# An antibody Fv against an Enterococcus MurR/RpiR family regulator

A tryptophan on a helix was the landmark of this site on a MurR/RpiR family transcriptional regulator from Enterococcus, its broad ring in contact with both chains of the starting antibody Fv.

Target sequence: MLFLTYDPQLNPTELEIYKYISHNIEKVPYMTIRELADEIHFSKTAIWRFCQKFECEGYTDFKFKLKNYLSERKKNSPTKIFR

Starting Fv: VH: QVQLVQSGAEVKKPGSSVKVSCKASGGTSDEDPFGWVRQAPGQGLEWVGSVVEEFDYTNYARKFQGRVTITADKSSNIAYMELTSLRFEDTAVYYCARVLLGFARIGGKLGRYWHLVWGQGTTVTVSS VL: QSALTQPPSASGSPGQSVTISCTGTYNEVGRYLYVSWYQQHAGKVPKLMIFEDSNRPSGVPDRFSGSKSGNTASLTVSGLQAEDEADYYCSSRGRPPRSYVFGGGTKLTVL

Here is the predicted structure of the unmutated complex.
Amino acid sequence: MLFLTYDPQLNPTELEIYKYISHNIEKVPYMTIRELADEIHFSKTAIWRFCQKFECEGYTDFKFKLKNYLSERKKNSPTKIFR
Amino acid sequence: QVQLVQSGAEVKKPGSSVKVSCKASGGTSDEDPFGWVRQAPGQGLEWVGSVVEEFDYTNYARKFQGRVTITADKSSNIAYMELTSLRFEDTAVYYCARVLLGFARIGGKLGRYWHLVWGQGTTVTVSS
Amino acid sequence: QSALTQPPSASGSPGQSVTISCTGTYNEVGRYLYVSWYQQHAGKVPKLMIFEDSNRPSGVPDRFSGSKSGNTASLTVSGLQAEDEADYYCSSRGRPPRSYVFGGGTKLTVL
Repeated sequence: MLFLTYDPQLNPTELEIYKYISHNIEKVPYMTIRELADEIHFSKTAIWRFCQKFECEGYTDFKFKLKNYLSERKKNSPTKIFR
Repeated sequence: QVQLVQSGAEVKKPGSSVKVSCKASGGTSDEDPFGWVRQAPGQGLEWVGSVVEEFDYTNYARKFQGRVTITADKSSNIAYMELTSLRFEDTAVYYCARVLLGFARIGGKLGRYWHLVWGQGTTVTVSS
Repeated sequence: QSALTQPPSASGSPGQSVTISCTGTYNEVGRYLYVSWYQQHAGKVPKLMIFEDSNRPSGVPDRFSGSKSGNTASLTVSGLQAEDEADYYCSSRGRPPRSYVFGGGTKLTVL
């Protein structure tokens, strides 16, 4: 799942958060936790706790790891430039 | 930079409570915990607990669970540690700390790191 | 037992190198475990010397270095000077989020 090498065993709430992030992966690194919470209708606390399932200290840490993950995918995908 | 200023020294009797305050100033994130560390005379550093006020999250070391309450006021940027049922062995310097997440080049790659920025300490003395 | 084990003391003569160890269980030193080192002179607040196993903050002399291998982090003080006499603590993340643990401390004596 994303930058994890294992399945973090997400509960239904966490799966909803994950689903949004996965489908909006280019957008999320530039969103505040408040903007994301408003968009997906979950509390900031729910998102903050979700980040810990991904071995992150919080949302700022999660965004850092997500940016690195996207950067690594970009290096391995020549079609990124066609836009 | 982050600056932490703690309330003054306290002298307390056994069985009473103490509440220490810590005011933060400077650049910090709402995700940065207020932490508390104590040091008894001649002893090592000991984690007490922390609060992340924005997310209503606390952690307390097992040794202090049931006796400690850590809170923070987001509007004033002041954290509090209250320790109840005081004992002679609670005599210590109580440090507040901010737990900061920073980003820097680590081994040529952009990495992340955590560290503590410490307040000046508050001496709590428990005596009869 | 402390989750991070340090020798209670270490010593060296001026100009020598001294290494202080910090050993955790696999779970404390392993995945996402990043070790910091703090220096504390008597009566002073702790000062960050090393973060993320091996990185020095601005203003920390390069004679302080850190490394990690397996379950053990190490702080090495080379070119030992009198002012290096202090207590040294390793620290890492604890099990609950946003909790931290400290080693028992090492008193470094400069002979």

All structures and binding effects described here were computed, not measured. Numbering is sequential along each chain.

Besides the tryptophan, W48, the target offered an acidic stretch (E55, E57 and D61) and another ring, F64. Each design was made from the best one so far, called the template, and its mutations were carried forward only where stated.

## Around the tryptophan and the acidic stretch

The first design combined heavy-chain V52I+F55Y with light-chain Y32W+Y100F. Heavy-chain V52 and F55 lay against target W48, with F55 also reaching target I33, K44 and T45. Light-chain Y100 hydrogen-bonded to target E57, while Y32 had no consistent partner. Predicted affinity decreased relative to the template. The complex could not be modelled reliably, so no contact could be blamed.

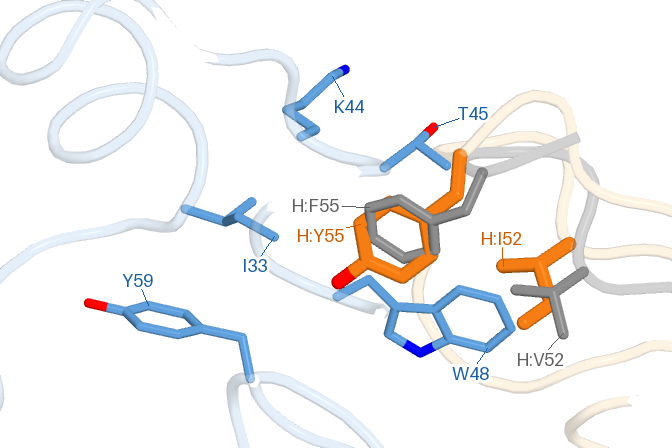
Heavy-chain F55Y+V52I, with old side chains in gray, new ones in orange, and target I33, K44, T45, W48 and Y59 in blue. Throughout, dashed lines are the polar contacts of just the one model drawn; a bond that most other predictions lack is treated as absent in the text.

Next came heavy-chain W114N with light-chain R31N+P97Q+R98A. On the target, the old tryptophan touched E57 and D61 and the proline Q52. Light-chain R31 met target Y6 and salt-bridged to E55, while light-chain R98 met target W48 and salt-bridged to E57. The complex was predicted to form as readily as before. Both bridges disappeared, but heavy-chain N114 hydrogen-bonded to target D61 and light-chain Q97 to the target W48 backbone, perhaps compensating.

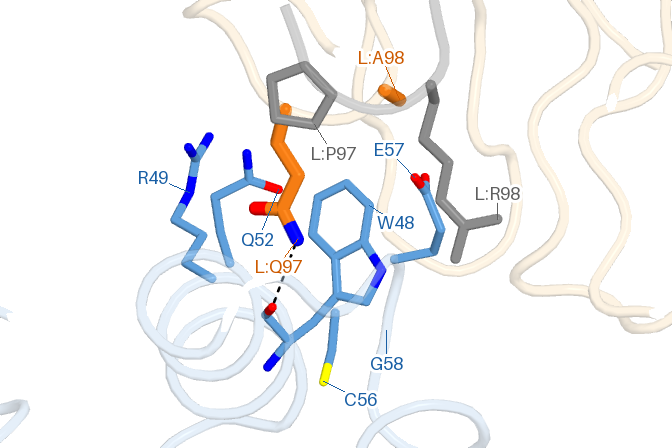
Light-chain P97Q+R98A beside target W48, R49, Q52, C56, E57 and G58.

Heavy-chain F103V was then joined with light-chain P96R+P97I+R98E. The phenylalanine rested on target T60 and F64. Light-chain P96 had no regular partner, and its two neighbours held target Q52, W48 and E57. This variant was expected to bind more weakly than the template. No trustworthy structure emerged. A glutamate facing target E57 might have been repelled, but that mutation was not isolated.

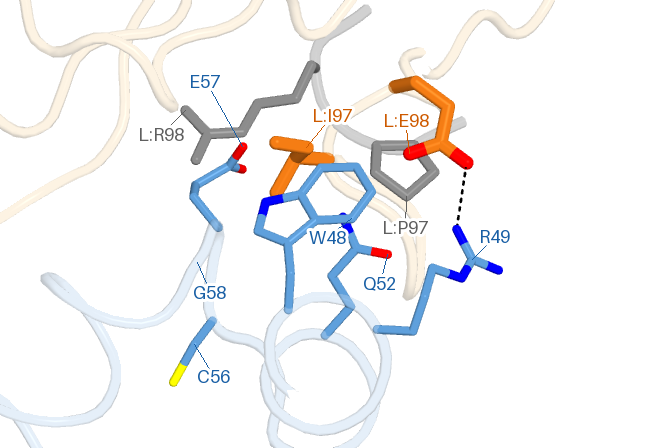
Light-chain R98E+P97I with target W48, R49, Q52, C56, E57 and G58.

## CDR-H3 and the neighbouring light-chain loops

Heavy-chain L110T changed a CDR-H3 leucine lying against target F64. The prediction classed it as affinity-preserving. Threonine only grazed the ring, and light-chain R31 lost its salt bridge to target E55, suggesting that neither contact was decisive.

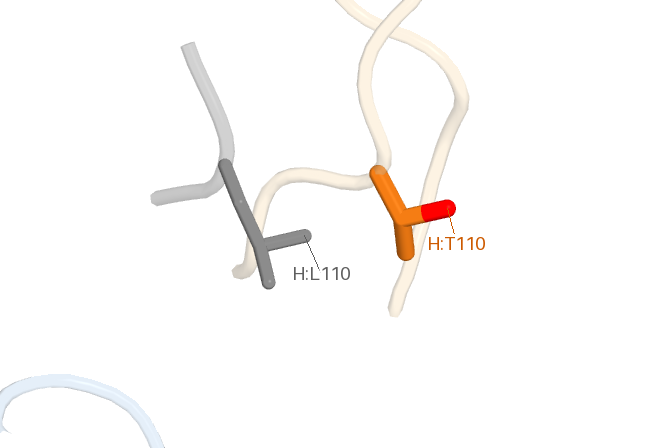
Heavy-chain L110T, with the old binder overlaid on the new pose and no target residue near enough to draw.

That mutation returned in heavy-chain G102K+L110T+W114F with light-chain R98K. The glycine had no lasting contact; on the target, the leucine touched F64, the tryptophan E57 and D61, and the arginine W48 and E57. With these in the sequence, predicted affinity was higher, and this became the template.

Light-chain K98 held target E57 through hydrogen bonds involving backbone atoms, without the salt bridge, and light-chain Y100 lost its bond to that residue. Heavy-chain F114 touched target E57, heavy-chain T110 met target F64, and heavy-chain K102 stayed free. Heavy-chain E31 gained a hydrogen bond to target W48, which may have helped, though no single mutation could take the credit.

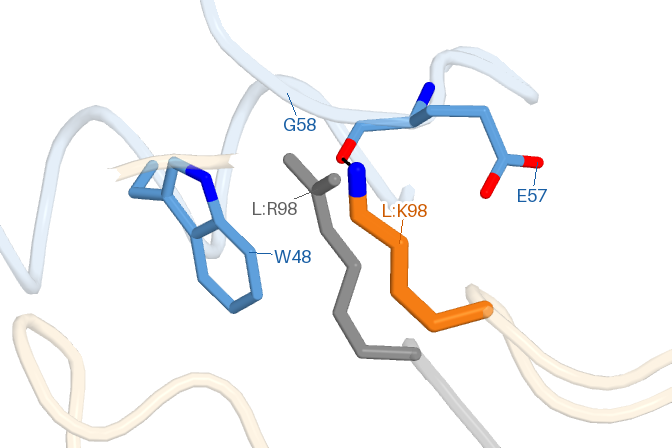
Light-chain R98K beside target W48, E57 and G58.

Light-chain Y34G removed a CDR-L1 ring that made no persistent target contact. In the modelled complex it bound more favorably than the template, and it was kept. Glycine made no contact either, and light-chain K98 lost a hydrogen bond to the target E57 backbone, so the contacts did not explain the gain.

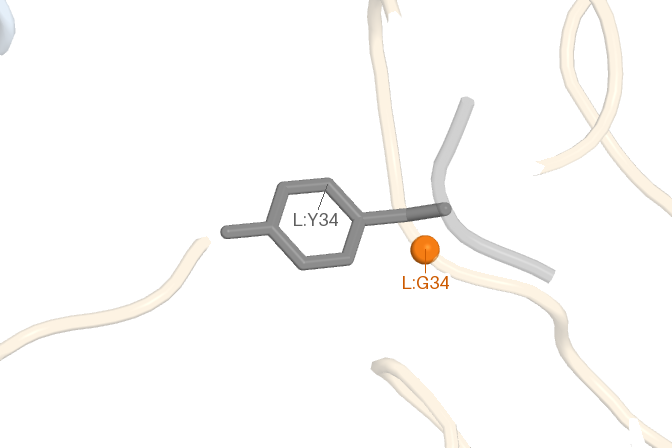
Light-chain Y34G, with no target residue within drawing distance.

Light-chain Y32P replaced a tyrosine that by now leaned on target E55. Computed affinity fell below the template's. That contact vanished, as did the light-chain R31 bridge to target E55 and the heavy-chain E31 bond to target W48, although light-chain K98 regained its bond to the target backbone. Proline may have distorted the loop as well as removing a useful ring.

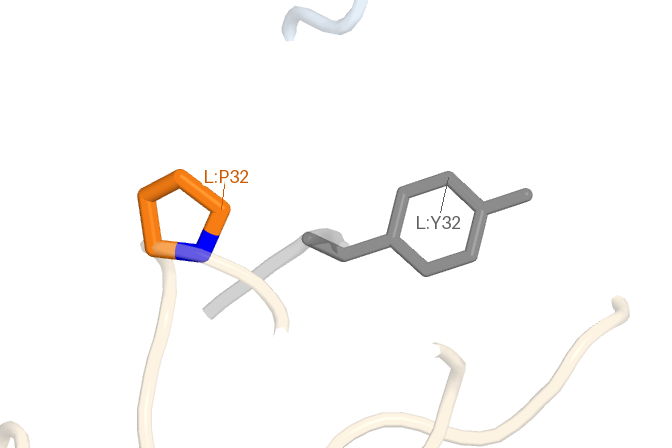
Light-chain Y32P, with the old binder superposed on the new pose and no target residue close enough to show.

Heavy-chain T110E put a charge where threonine touched target F64. The complex was predicted to form just as readily. Glutamate merely brushed target F64 and N68, consistent with a tolerant position at the rim.

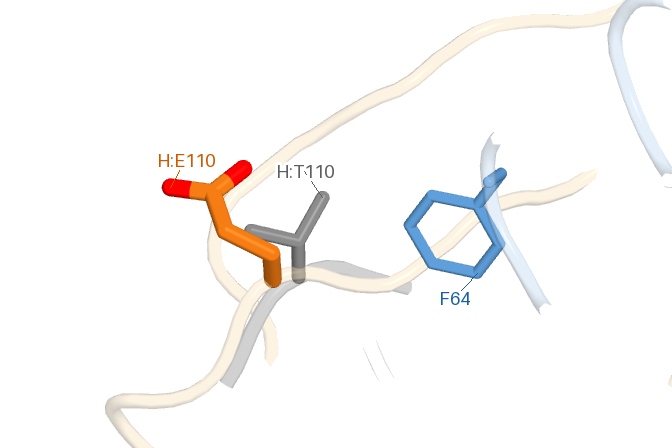
Heavy-chain T110E near target F64.

Heavy-chain F114V shrank the side chain resting against target E57. The variant was expected to bind more tightly, and it became the template. Valine made no stable target contact, while light-chain K98 traded its other contacts with target E57 for a hydrogen bond to that residue's backbone. Less bulk may have let the loops settle around the acid.

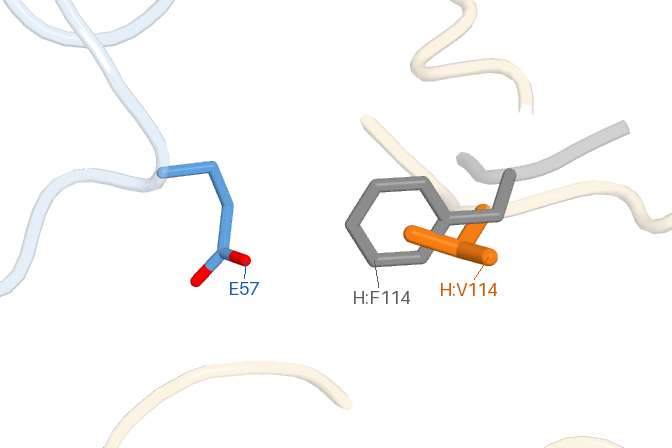
Heavy-chain F114V near target E57.

## CDR-H1 and the light-chain side

Heavy-chain E31D shortened a CDR-H1 glutamate that lay against target W48, G58 and Y59, hydrogen-bonding to W48, T60 and the backbone of Y59 and T60. It was computed to be affinity-lowering. Aspartate still touched target W48 but made none of those bonds. Since the charge was unchanged, the likely problem was reach: one methylene shorter, the carboxylate missed its donors.

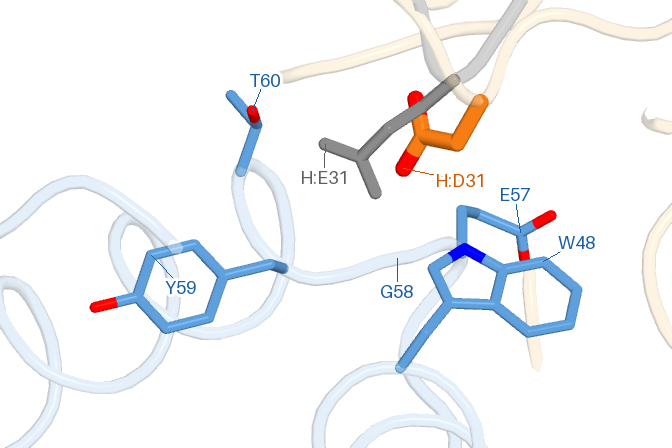
Heavy-chain E31D with target W48, E57, G58, Y59 and T60.

Light-chain N55Y altered a CDR-L2 residue with no settled target contact. Once it was in the sequence, predicted affinity was unchanged. Tyrosine found no partner either, presumably lying too far away.

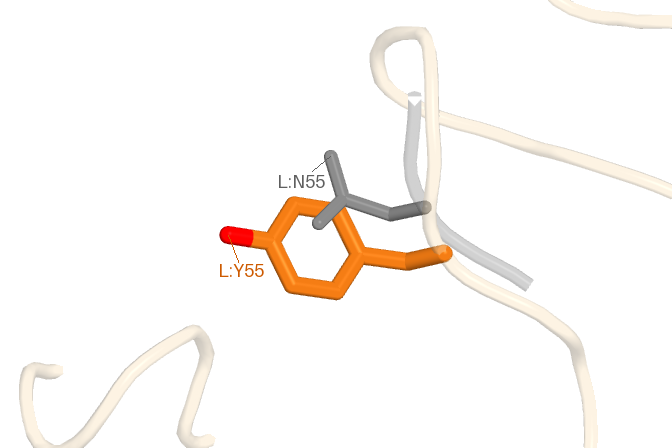
Light-chain N55Y, too distant for any target residue to be drawn.

Heavy-chain L116F came with light-chain L33N+K98Y+Y100F. The heavy-chain leucine was not engaged. Light-chain L33 touched target E57, light-chain Y100 skimmed it, and light-chain K98 bonded to its backbone while leaning on target W48. In the model, this variant bound far less favorably than the template.

The Fv shifted. Of the new residues only light-chain Y98 engaged the target, at W48 and E57. Heavy-chain E31 lost its bond to target W48, and heavy-chain V52 and L101 came away from target W48 and E57, respectively. The cost probably reflected this wider disturbance, which could not be traced to one mutation.

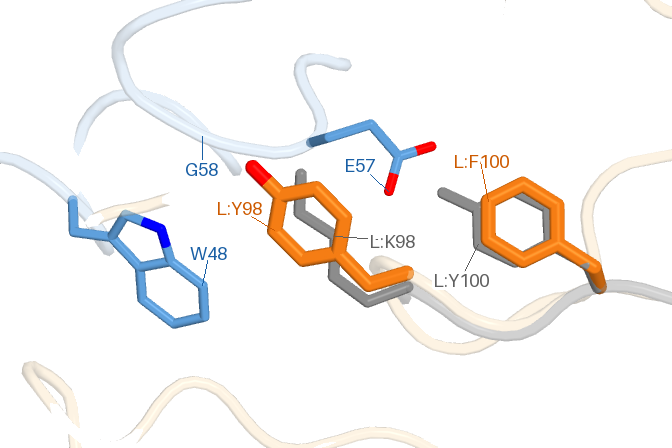
Light-chain K98Y+Y100F with target W48, E57 and G58, the old binder overlaid on the new pose.

## The CDR-H2 rings and the CDR-H3 arginine

Heavy-chain Y57H exchanged a CDR-H2 ring that lay against target W48. Predicted affinity was maintained. Histidine kept the contact, suggesting that a smaller flat ring could do the same job.

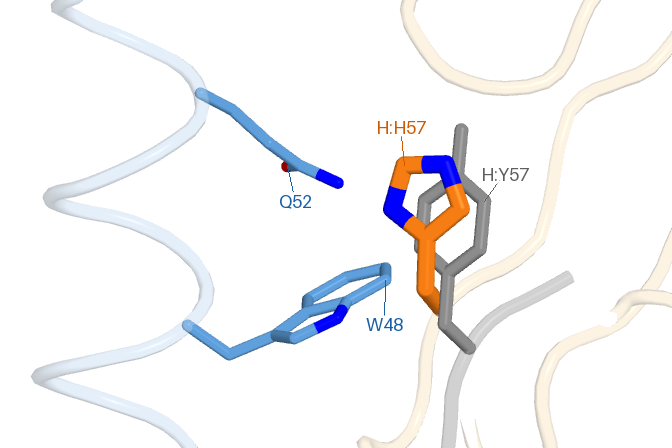
Heavy-chain Y57H beside target W48 and Q52.

Heavy-chain Y57H+G111W+R112S was combined with light-chain K98Q. On the target, the tyrosine touched W48, the glycine grazed F64, and the lysine held W48 and the E57 backbone. The arginine salt-bridged to target D61 and lay on F64, close to the like charge of K65. The complex was predicted to form as readily as the template's.

Serine hydrogen-bonded to target D61 and still touched F64, which the new tryptophan only brushed. Histidine stayed on target W48, glutamine disengaged, and several surrounding contacts rearranged. Keeping a polar bond to target D61 without the repulsion from K65 may have offset the losses.

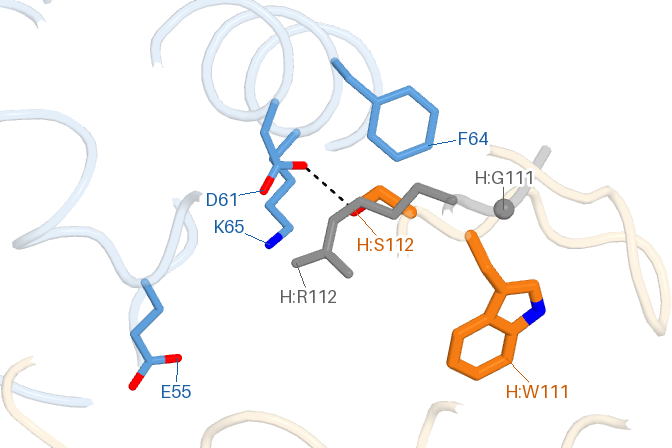
Heavy-chain R112S+G111W with target E55, D61, F64 and K65.

Heavy-chain R112A, on its own, truncated that same partner of target D61 and F64. Weaker binding than the template's was expected. Alanine scarcely reached target D61, and heavy-chain L101 left it, although heavy-chain F103 moved onto it and the heavy-chain T110 backbone bonded to target N68. Unlike arginine or serine, alanine has no side-chain donor for the acid, a plausible cause, though serine was tested only alongside other mutations.

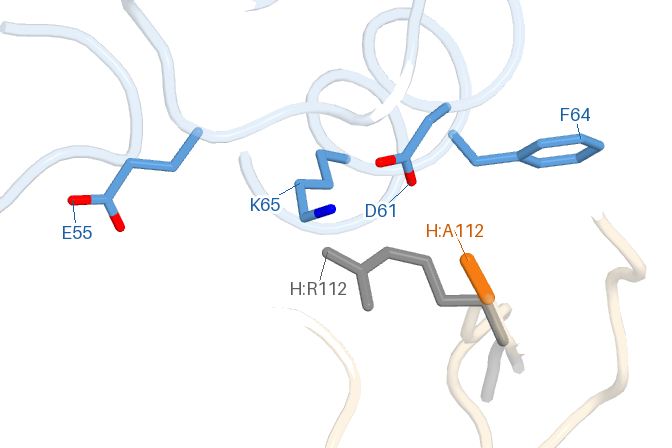
Heavy-chain R112A with target E55, D61, F64 and K65.

Heavy-chain F55D put an acid in place of the ring lying against target I33, K44 and W48. The prediction marked it as strongly affinity-lowering. Aspartate touched only target K44, the Fv moved, and light-chain P97 and K98 lost their respective holds on target Q52 and the E57 backbone. A small charged group apparently could not cover this largely nonpolar patch, even with a lysine nearby.

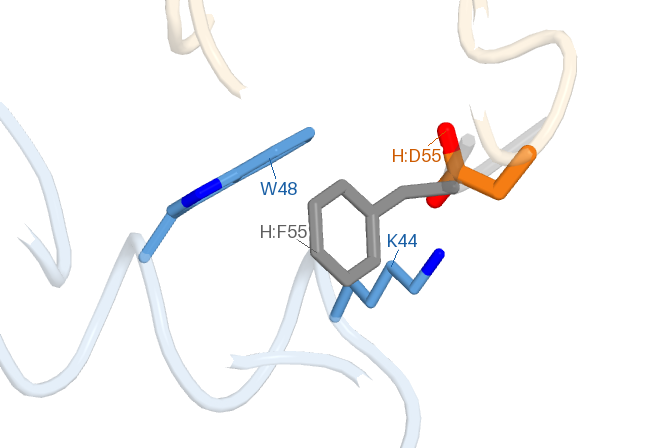
Heavy-chain F55D beside target K44 and W48, the old binder superposed on the new pose.

Heavy-chain Y57V replaced the tyrosine on target W48 with a short, branched side chain. With it in place, predicted affinity was far lower. Valine still touched the tryptophan, but light-chain Y32 left target E55 and light-chain K98 lost its bond to the target E57 backbone. Given that histidine was tolerated, a flat ring probably mattered more than hydrophobicity alone.

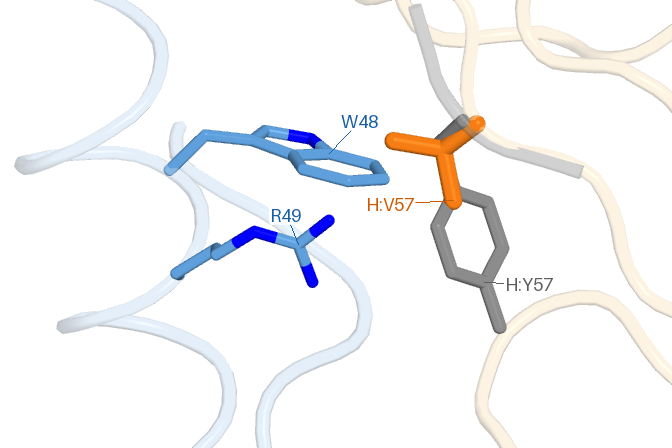
Heavy-chain Y57V beside target W48 and R49.

## The whole interface

The best design carried heavy-chain G102K+L110T+W114V and light-chain Y34G+R98K. It was predicted to bind far better than the starting Fv, with moderate confidence in the modelled interface.

Final Fv: VH: QVQLVQSGAEVKKPGSSVKVSCKASGGTSDEDPFGWVRQAPGQGLEWVGSVVEEFDYTNYARKFQGRVTITADKSSNIAYMELTSLRFEDTAVYYCARVLLKFARIGGKTGRYVHLVWGQGTTVTVSS VL: QSALTQPPSASGSPGQSVTISCTGTYNEVGRYLGVSWYQQHAGKVPKLMIFEDSNRPSGVPDRFSGSKSGNTASLTVSGLQAEDEADYYCSSRGRPPKSYVFGGGTKLTVL

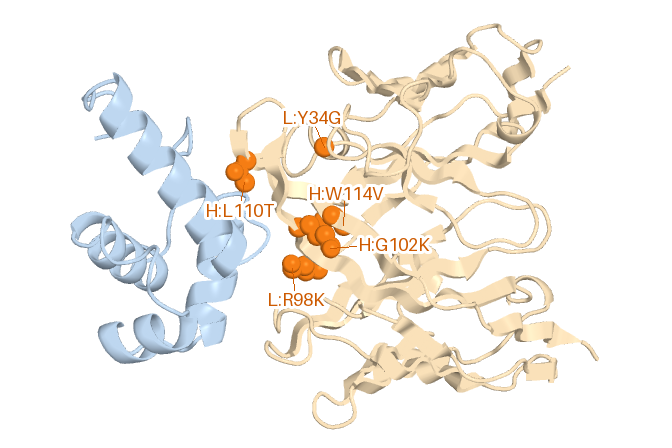
The final complex, with the target pale blue, the binder pale orange and side chains that differ from the start as orange spheres.

Around target W48, the predictions favored rings: phenylalanine at heavy-chain 55 and tyrosine or histidine at heavy-chain 57. They also favored a full-length glutamate at heavy-chain 31 to reach the target Y59 and T60 backbone, and probably a hydrogen-bond donor at heavy-chain 112 for target D61. Salt bridges from heavy-chain E54 to target K44 and light-chain R93 to target E57 persisted but were never tested.

Smaller residues were preferred at heavy-chain 114 and light-chain 34, while heavy-chain 110 and light-chain 55 tolerated what was tried. The predictions argued against an acid at heavy-chain 55, valine at 57, aspartate at 31 and alanine at 112, and against proline at light-chain 32.